The target, divalent-cation tolerance protein CutA: MDSPLLLVHTTVGDRQAAERLATLLVEGRLAACVSIGAPITSVYPWEGRIESAGEVPLTIKTSPERWPDLRHALVEAHSYDVPECLAVPVLDGNEAYLAWARDWMHQDKK

The starting antibody Fv: VH: QVQLVQSGAEVKKPGASVKVSCKAFGYTPKLGMIHWVRQAPGQGLEWVGWIIPLVGVTRYAQKFQGRVTMTRDTSISTAYMELSRLRSDDTAVYYCARNVNILEFDFQSWGQGTMVTVSS VL: DIQMTQSPSSVSASVGDRVTIACQASQYINNNLNWYQQRPGKAPQLLIYAASNLHSGVPSRFSGSGSGTDFTLTINSLQPEDFATYYCQQTGGLDTTFGGGTKLEIK

Predicted starting complex, target first:
């Protein structure tokens, strides 16, 4: 069953980068909305140690149709060796919101 | 190592349009962005806009809004800049330049430049 | 739009001299500033990115400093190939702008 939207989670190193990426994705119609979160601390294993890093989280609202291009752009955009780029299917939602989101992403650019 | 090769010099009359091409050669593991930068004779560098060839997303400097269109053809690794309603102060060398990471605007590769002359 | 003011517009110097070039942004850009060298008749070449990092292959006599709004390019012990025009570039937004340039001439 095709999801009406996807939520894509990624992180970047600072808020200025988050703002640039968010604007690029929405203007490029790869996303209907990008929510920039407050800074977080990520704790993870790396090269035999447990590391800790500050990051800025992004939640990207996209469509299954746009996801392949969005995934490619996100992986290519990150300076990280293994960037976080995780897609979560949206089960259902407010019909007006879903229509608005899909209308933006699927109009022809002028 | 990516090389950018641009189309040849153009002479145009006021009111006409010009379309400059920028072809990328070489292996590139990241797609990056193509920027267009112009330089009038004896003057400094002026940014015109950019395109992300993968997705076709563009952004133009406010001065050029409504007169410039940037496109690409990914099958031949070529980006294009078209400037319409030309006037004499559009006479300049037009460069394409490439940055690798779409979040960093460090222009690591430049085309050789295309002279566009607008005269009656 | 972020305006970049570059000074001086020209400077005369001799081989072996130390030269500094300044660039000021009209608003805060953190370290989002690059420096380029342009020799006559050639396309610009990247020297420094993110205010202070040397691009691959750039001689160590070049250095960049500053953050926020005020930035400096320094060339220690000028060489004959360094006589060129230098430009700063702000990269803090989705629009980018260049400084007016500094022409470095042999004395």
């Amino acid at each position: 069953m095709d999801s009406p939207l996807l939520l894509v989670h990624t992180t970047v190193g600072d808020r200025q980068a988050a703002e640039r990426l968010a604007t690029l994705l929405v203007e490029g119609r790869l996303a209907a909305c990008v929510s920039i979160g407050a800074p977080i601390t990520s704790v993870y294993p790396w090269e035999g140690r447990i590391e800790s890093a500050g990051e800025v989280p992004l939640t990207i609202k996209t469509s299954p149709e746009r996801w392949p291009d969005l995934r490619h752009a996100l992986v290519e955009a990150h300076s990280y060796d293994v960037p976080e780029c995780l897609a979560v299917p949206v089960l259902d939602g407010n019909e007006a919101y879903l229509a608005w989101a899909r209308d933006w992403m699927h109009q022809d650019k002028k | 190592q990516v090389q950018l090769v641009q189309s040849g010099a153009e002479v145009k009359k006021p009111g006409a349009s010009v379309k400059v091409s920028c072809k990328a050669f070489g292996y590139t593991p990241k797609l990056g962005m193509i920027h267009w930068v112009r330089q009038a004779p004896g003057q400094g560098l002026e940014w015109v806009g950019w395109i992300i060839p993968l997705v076709g997303v563009t952004r133009y400097a406010q001065k050029f809004q409504g007169r410039v269109t940037m496109t690409r053809d990914t099958s031949i690794s070529t980006a294009y800049m078209e400037l319409s309603r030309l006037r004499s102060d559009d006479t300049a060398v037009y460069y394409c330049a490439r940055n690798v990471n779409i979040l960093e605007f460090d222009f690591q590769s430049w085309g050789q430049g295309t002279m566009v002359t607008v005269s009656s | 739009d972020i305006q970049m003011t570059q000074s001086p517009s020209s400077v005369s110097a001799s081989v072996g001299d130390r030269v500094t070039i300044a660039c000021q942004a009209s608003q805060y850009i953190n370290n989002n500033l690059n420096w380029y060298q342009q020799r006559p008749g050639k396309a610009p070449q990247l020297l420094i990115y993110a205010a202070s990092n040397l691009h691959s292959g750039v001689p160590s006599r070049f250095s960049g400093s500053g953050s926020g709004t005020d930035f400096t390019l320094t060339i220690n012990s000028l060489q004959p190939e360094d006589f060129a025009t230098y430009y700063c570039q702000q990269t803090g937004g989705l629009d980018t702008t260049f400084g007016g340039g500094t022409k470095l001439e042999i004395k």

The site centred on two helical stretches of CutA, Q16 to G28 and D69 to A77, where hydrophobic L21, L24, A73 and A77 lay among charged R20, E27 and E76. Target residues carry no prefix here, while H: and L: mark the antibody's heavy and light chains, each numbered sequentially. All structures and binding effects were predicted by computation, not measured experimentally. Each candidate was made from, and compared with, the best design so far, called the reference.

The first candidate, H:L103I in CDR-H3, was predicted to improve binding and became the reference. Both residues packed against L21 and hydrogen-bonded to R20 through their backbone. Isoleucine's branching may have fitted better, but the contacts did not explain the gain.

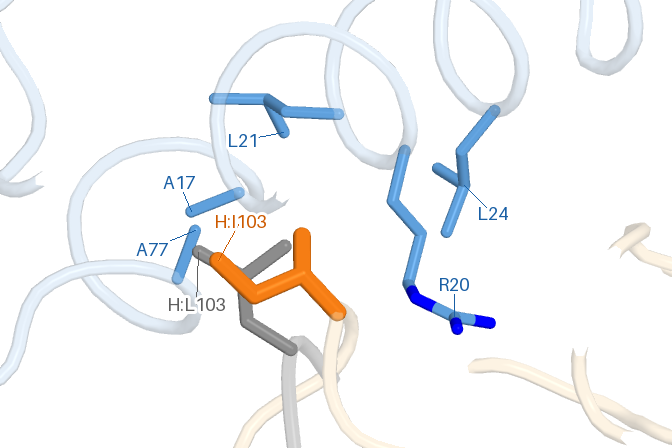
H:L103I near R20 and L21, with the old side chain gray, the new one orange and target residues blue. Throughout, dashed lines are the polar contacts of just the one model drawn; the discussion ignores those that don't recur across predictions.

Next door, H:I102V lowered predicted affinity. Isoleucine had rested on L24, A73 and A77, whereas the valine candidate could not be placed reliably on the target. Shorter by one carbon, valine may have filled this hydrophobic patch less well.

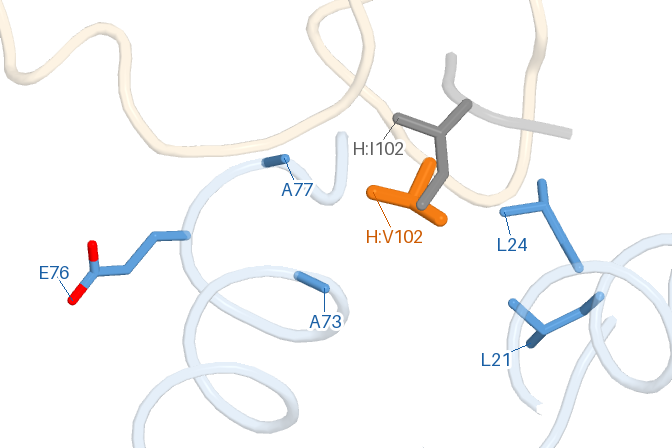
H:I102V beside L24, A73 and A77.

Together, H:G32K, H:L54R and L:G92L increased predicted affinity, and all were carried forward. In CDR-H1, H:K32 exchanged glycine's backbone hydrogen bond to E76 for packing and a salt bridge with it. In CDR-H2, H:R54 kept leucine's packing on H72, adding a hydrogen bond to it and a salt bridge to E76. In CDR-L3, L:L92 made a backbone hydrogen bond to R20, where the reference's glycine had no lasting contact. Positive charge plausibly suited acidic E76, but this comparison could not apportion the credit.

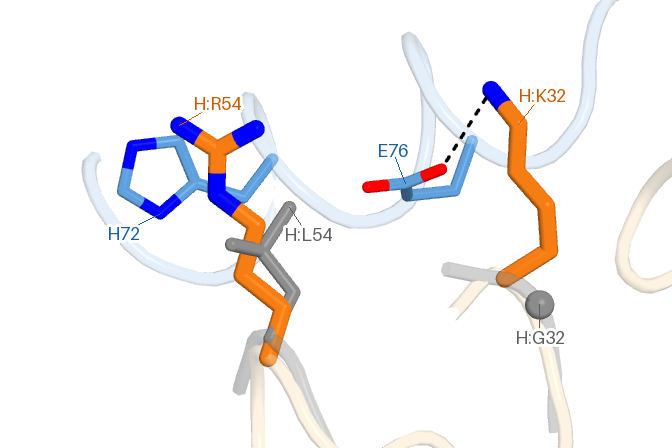
H:L54R and H:G32K with H72 and E76.

The combination of H:R59L, L:T91N and L:L92D was predicted to impair binding severely. Leucine at H:59 in CDR-H2 lost the salt bridge to E27 and found no other partner. L:N91 preserved a backbone hydrogen bond to R20, but L:D92 lost its own and only grazed Q16 and R20. Placing an acid near an arginine thus did not guarantee a salt bridge.

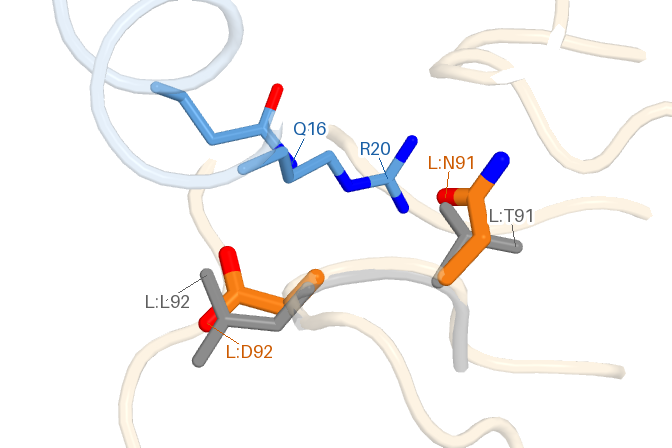
L:L92D and L:T91N near Q16 and R20.

With H:W50V, H:R54H and H:R59N, all in CDR-H2, predicted affinity was far lower. The original residues had covered L24, engaged H72 and E76, and paired with E27, respectively. No dependable complex emerged, perhaps because a broad aromatic surface and the charges facing both glutamates were removed at once.

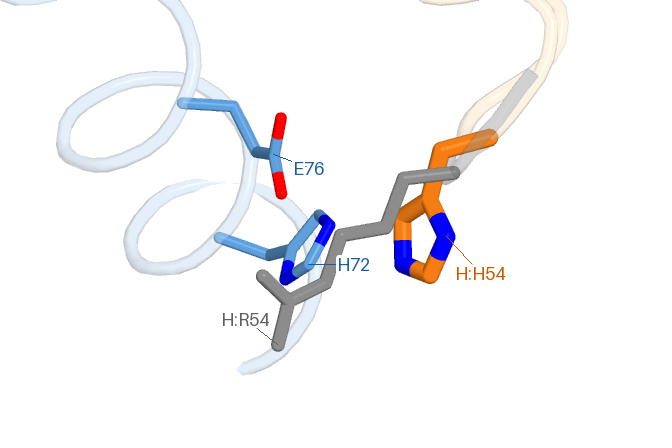
H:R54H beside H72 and E76.

Predicted affinity decreased with H:W50A, H:N101F and H:I103L. Alanine could not reach L24 as tryptophan had, and H:I52 and H:I102 also lost touch with it. H:F101 packed on S79 instead of A77, while H:L103 added A77 and L:L92 added Q16. These new contacts apparently did not compensate for uncovering L24.

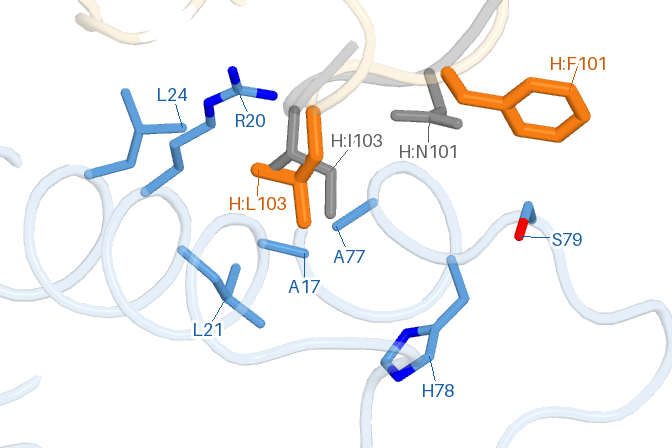
H:I103L and H:N101F among R20, L21, A77 and S79.

The candidate bearing H:V55R, L:T91Q and L:G93D had much lower predicted affinity. In the reference, H:V55 in CDR-H2 lay against D69, L:T91 bonded to R20 through its backbone, and L:G93 brushed R20. Although the new charges looked complementary to D69 and R20, the modelled complex was too uncertain to reveal a cause.

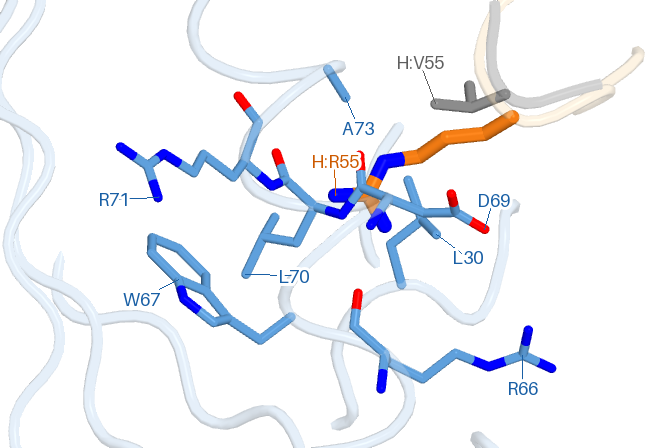
H:V55R laid onto the reference's pose, near L30, D69 and A73.

Alone, H:R59E was predicted to impair binding. The charge reversal replaced the salt bridge to E27 with a close approach between acids. Glutamate did pair with K109, but this seemingly failed to offset the lost attraction and likely repulsion.

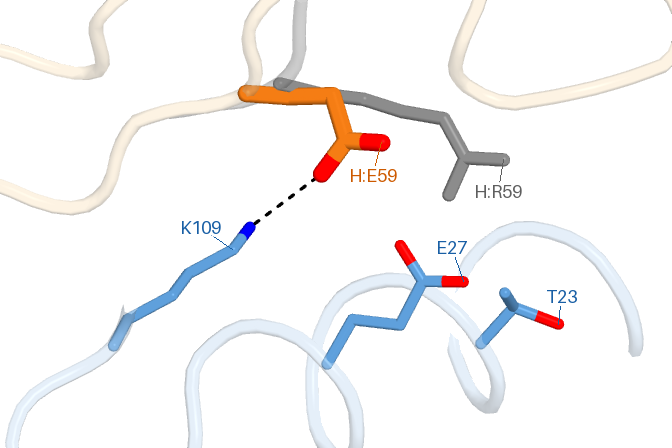
H:R59E with T23, E27 and K109.

Introducing H:I102E, H:I103T and L:N30E sharply decreased predicted affinity. The isoleucines had spanned both helices, H:I102 touching L24, A73, E76 and A77, and H:I103 touching A17, R20 and L21. L:N30 in CDR-L1 had scarcely reached Q16. The candidate had no credible placement, possibly because polar side chains are costly to bury against a largely hydrophobic surface.

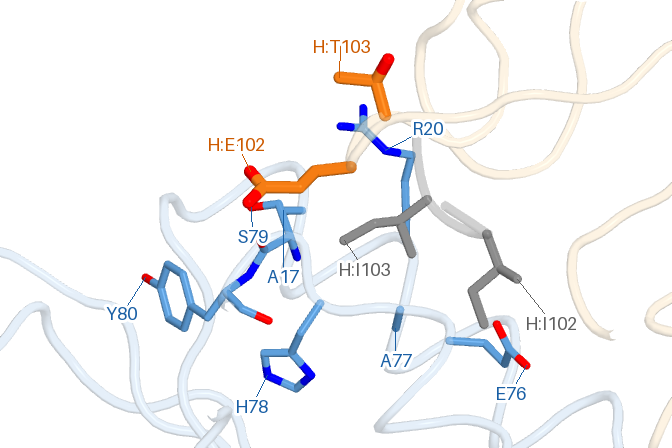
H:I103T and H:I102E overlaid on the reference's pose, near A17, R20, E76 and A77.

After H:I52M in CDR-H2, predicted affinity was about the same, and the reference stood. Methionine packed on L24 as isoleucine had, suggesting some tolerance in hydrophobic shape. Elsewhere, H:V57 left L30, H:I102 left L24, and the salt bridge from H:K32 to E76 disappeared, with no evident net cost.

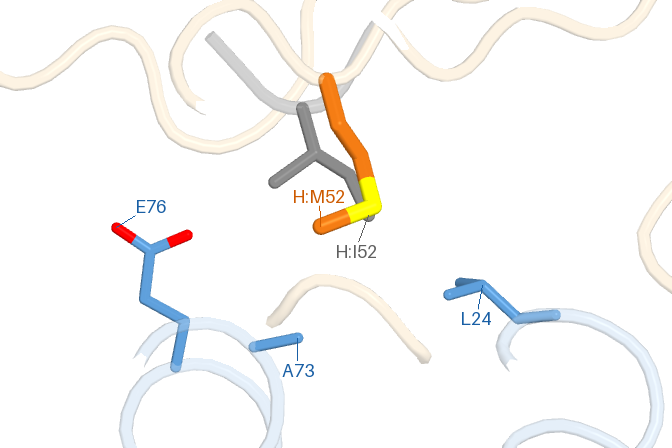
H:I52M near L24, A73 and E76.

The reversion H:K32G greatly increased predicted affinity and gave the new reference. Lysine's packing and salt bridge with E76 gave way to a backbone hydrogen bond. The neighbours also engaged: the backbone of H:L31 bonded to E76, and H:K30 packed on E76 and bonded to the backbone of H78. Glycine probably let CDR-H1 settle closer to the target. In hindsight, the earlier gain likely came from H:L54R, L:G92L or both, despite the lysine.

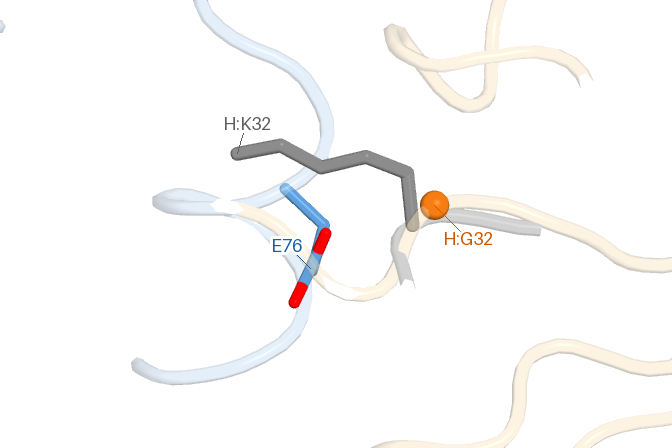
H:K32G beside E76.

Predicted affinity was far lower for H:V55F, H:N101M and H:F105Y. H:V55 had fitted against D69, H72 and A73, H:N101 had hydrogen-bonded to the backbone of A77, and H:F105 in CDR-H3 had leaned on R20. Crowding by phenylalanine or loss of asparagine's amide could have contributed, but no trustworthy structure was available to check.

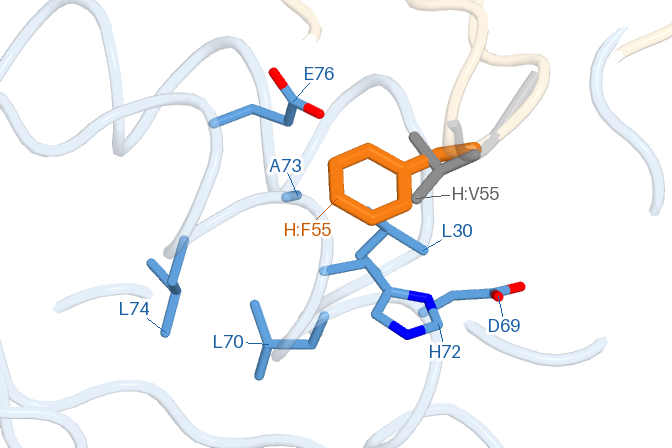
H:V55F superimposed on the reference's pose, near D69, H72 and A73.

Combining H:V100Y, L:N30W and L:T91I left predicted affinity essentially unchanged, and none was kept. H:Y100 in CDR-H3 stayed at the fringe of E76, and L:I91 retained the backbone bond to R20. L:W30 and L:L92 gained packing on Q16, but L:N32 lost its hydrogen bond there. H:I103 traded packing on R20 for A77, and H:V55 left A73. Gains and losses may have cancelled.

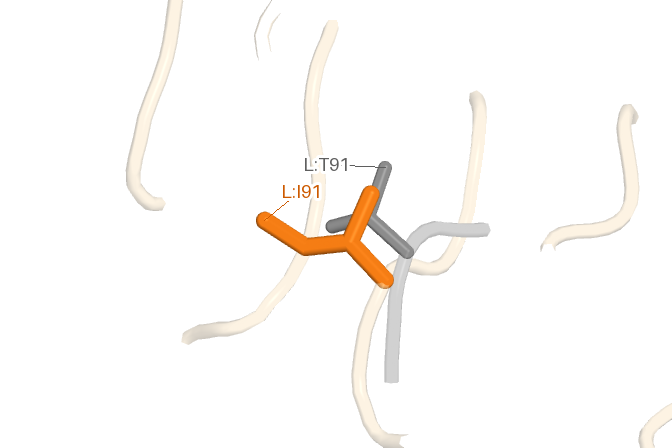
L:T91I, with no target residue close enough to be drawn.

The edits H:G32T, H:V100K and H:N101R were predicted to impair binding greatly. Threonine lost glycine's backbone bond to E76, and the contacts of H:K30 and H:L31 vanished too, again suggesting that a side chain at H:32 displaced the loop. H:K100 found no stable partner, while H:R101 left A77 for H78 and S79. Extra packing by H:I102 and H:I103 was apparently insufficient to make up for this.

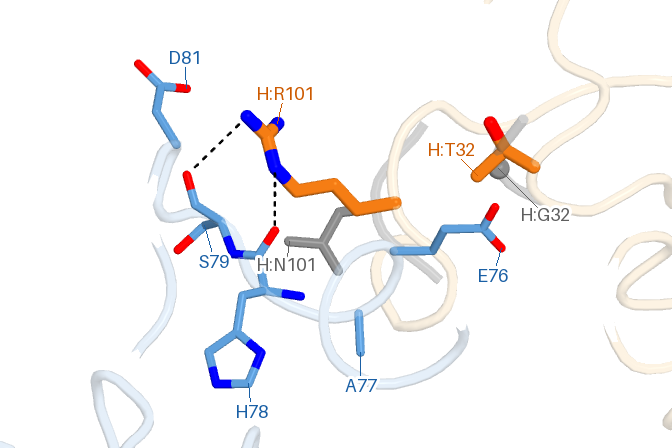
H:N101R and H:G32T with E76, A77, H78 and S79.

With H:I102H, predicted affinity decreased steeply. Histidine hydrogen-bonded to E76 and the backbone of A73, but gave up isoleucine's packing on L24 and its backbone-to-backbone bond with E76. H:R54, H:V55 and H:N101 lost contacts as well. As valine had suggested, this position seemed to depend on a close hydrophobic fit.

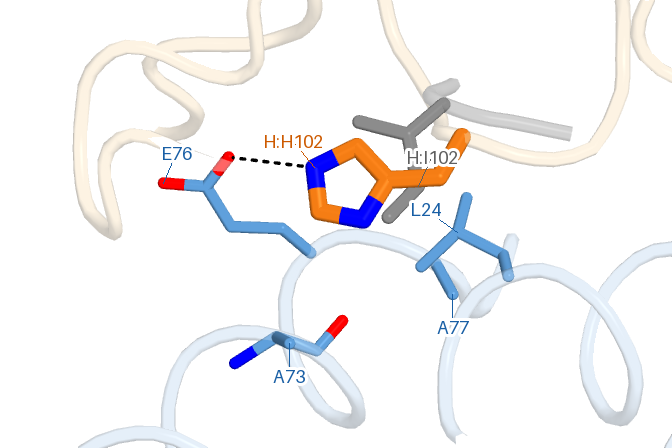
H:I102H among L24, A73, E76 and A77.

In CDR-H1, H:L31F made little difference to predicted affinity and was not adopted. H:K30 lost its packing on E76, but the bond from H:31 to E76 survived, presumably because it came from the backbone.

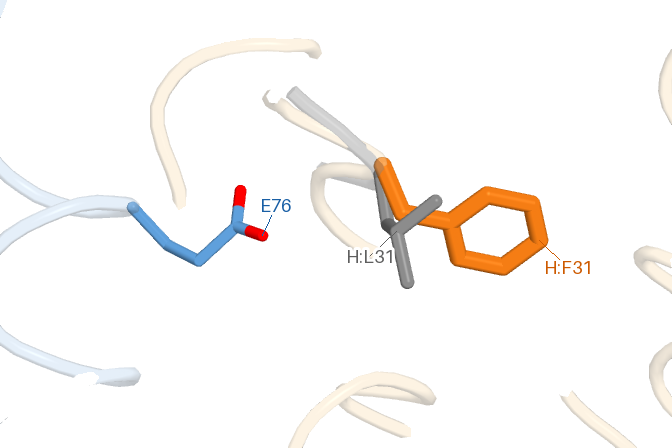
H:L31F next to E76.

For H:V100I, predicted affinity was similar to that of the reference, which was retained. Both side chains only skimmed E76, so the added carbon probably had little to pack against.

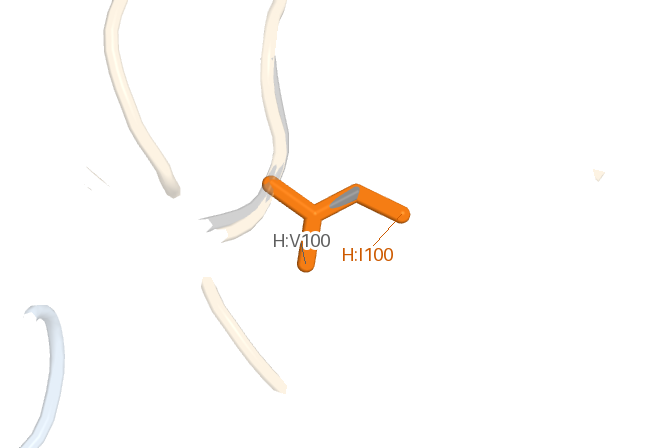
H:V100I, with no target residue within drawing distance.

The best design overall carried H:L54R, H:L103I and L:G92L. Its predicted affinity was far higher than the starting antibody's, and its interface was modelled with moderate confidence.

Its sequence: VH: QVQLVQSGAEVKKPGASVKVSCKAFGYTPKLGMIHWVRQAPGQGLEWVGWIIPRVGVTRYAQKFQGRVTMTRDTSISTAYMELSRLRSDDTAVYYCARNVNIIEFDFQSWGQGTMVTVSS VL: DIQMTQSPSSVSASVGDRVTIACQASQYINNNLNWYQQRPGKAPQLLIYAASNLHSGVPSRFSGSGSGTDFTLTINSLQPEDFATYYCQQTLGLDTTFGGGTKLEIK

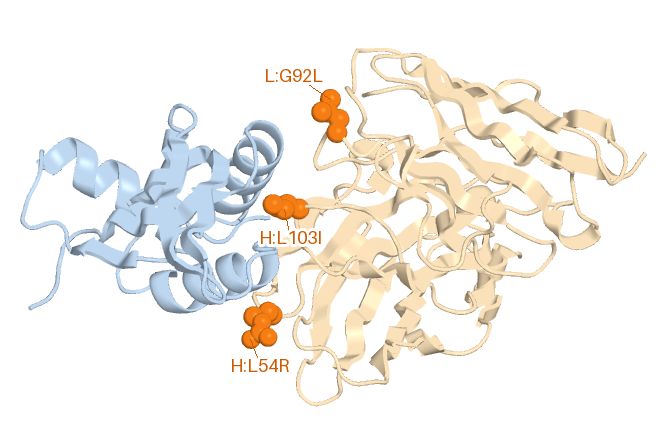
The final complex, with CutA pale blue, the antibody pale orange and the side chains that differ from the start as orange spheres.

The predictions favored a hydrophobic centre, with H:W50, H:I52 and H:I102 on L24, and H:I103 on A17, R20 and L21. Isoleucine was the best residue tried at both H:102 and H:103. Around this centre they favored arginine at H:59 facing E27, and arginine at H:54 facing E76 together with leucine at L:92, a pair whose contributions were never separated. Backbone hydrogen bonds held R20 through CDR-L3 and E76 through CDR-H1, where glycine at H:32 was strongly preferred. Compact H:V55 and polar H:N101 also contacted the target, though they were edited only in combinations. The changes to avoid were a side chain at H:32, a smaller or polar residue at H:102, an acid opposite E27 and, less certainly, a small residue at H:50. Added bulk at H:31 or H:100 offered no predicted benefit.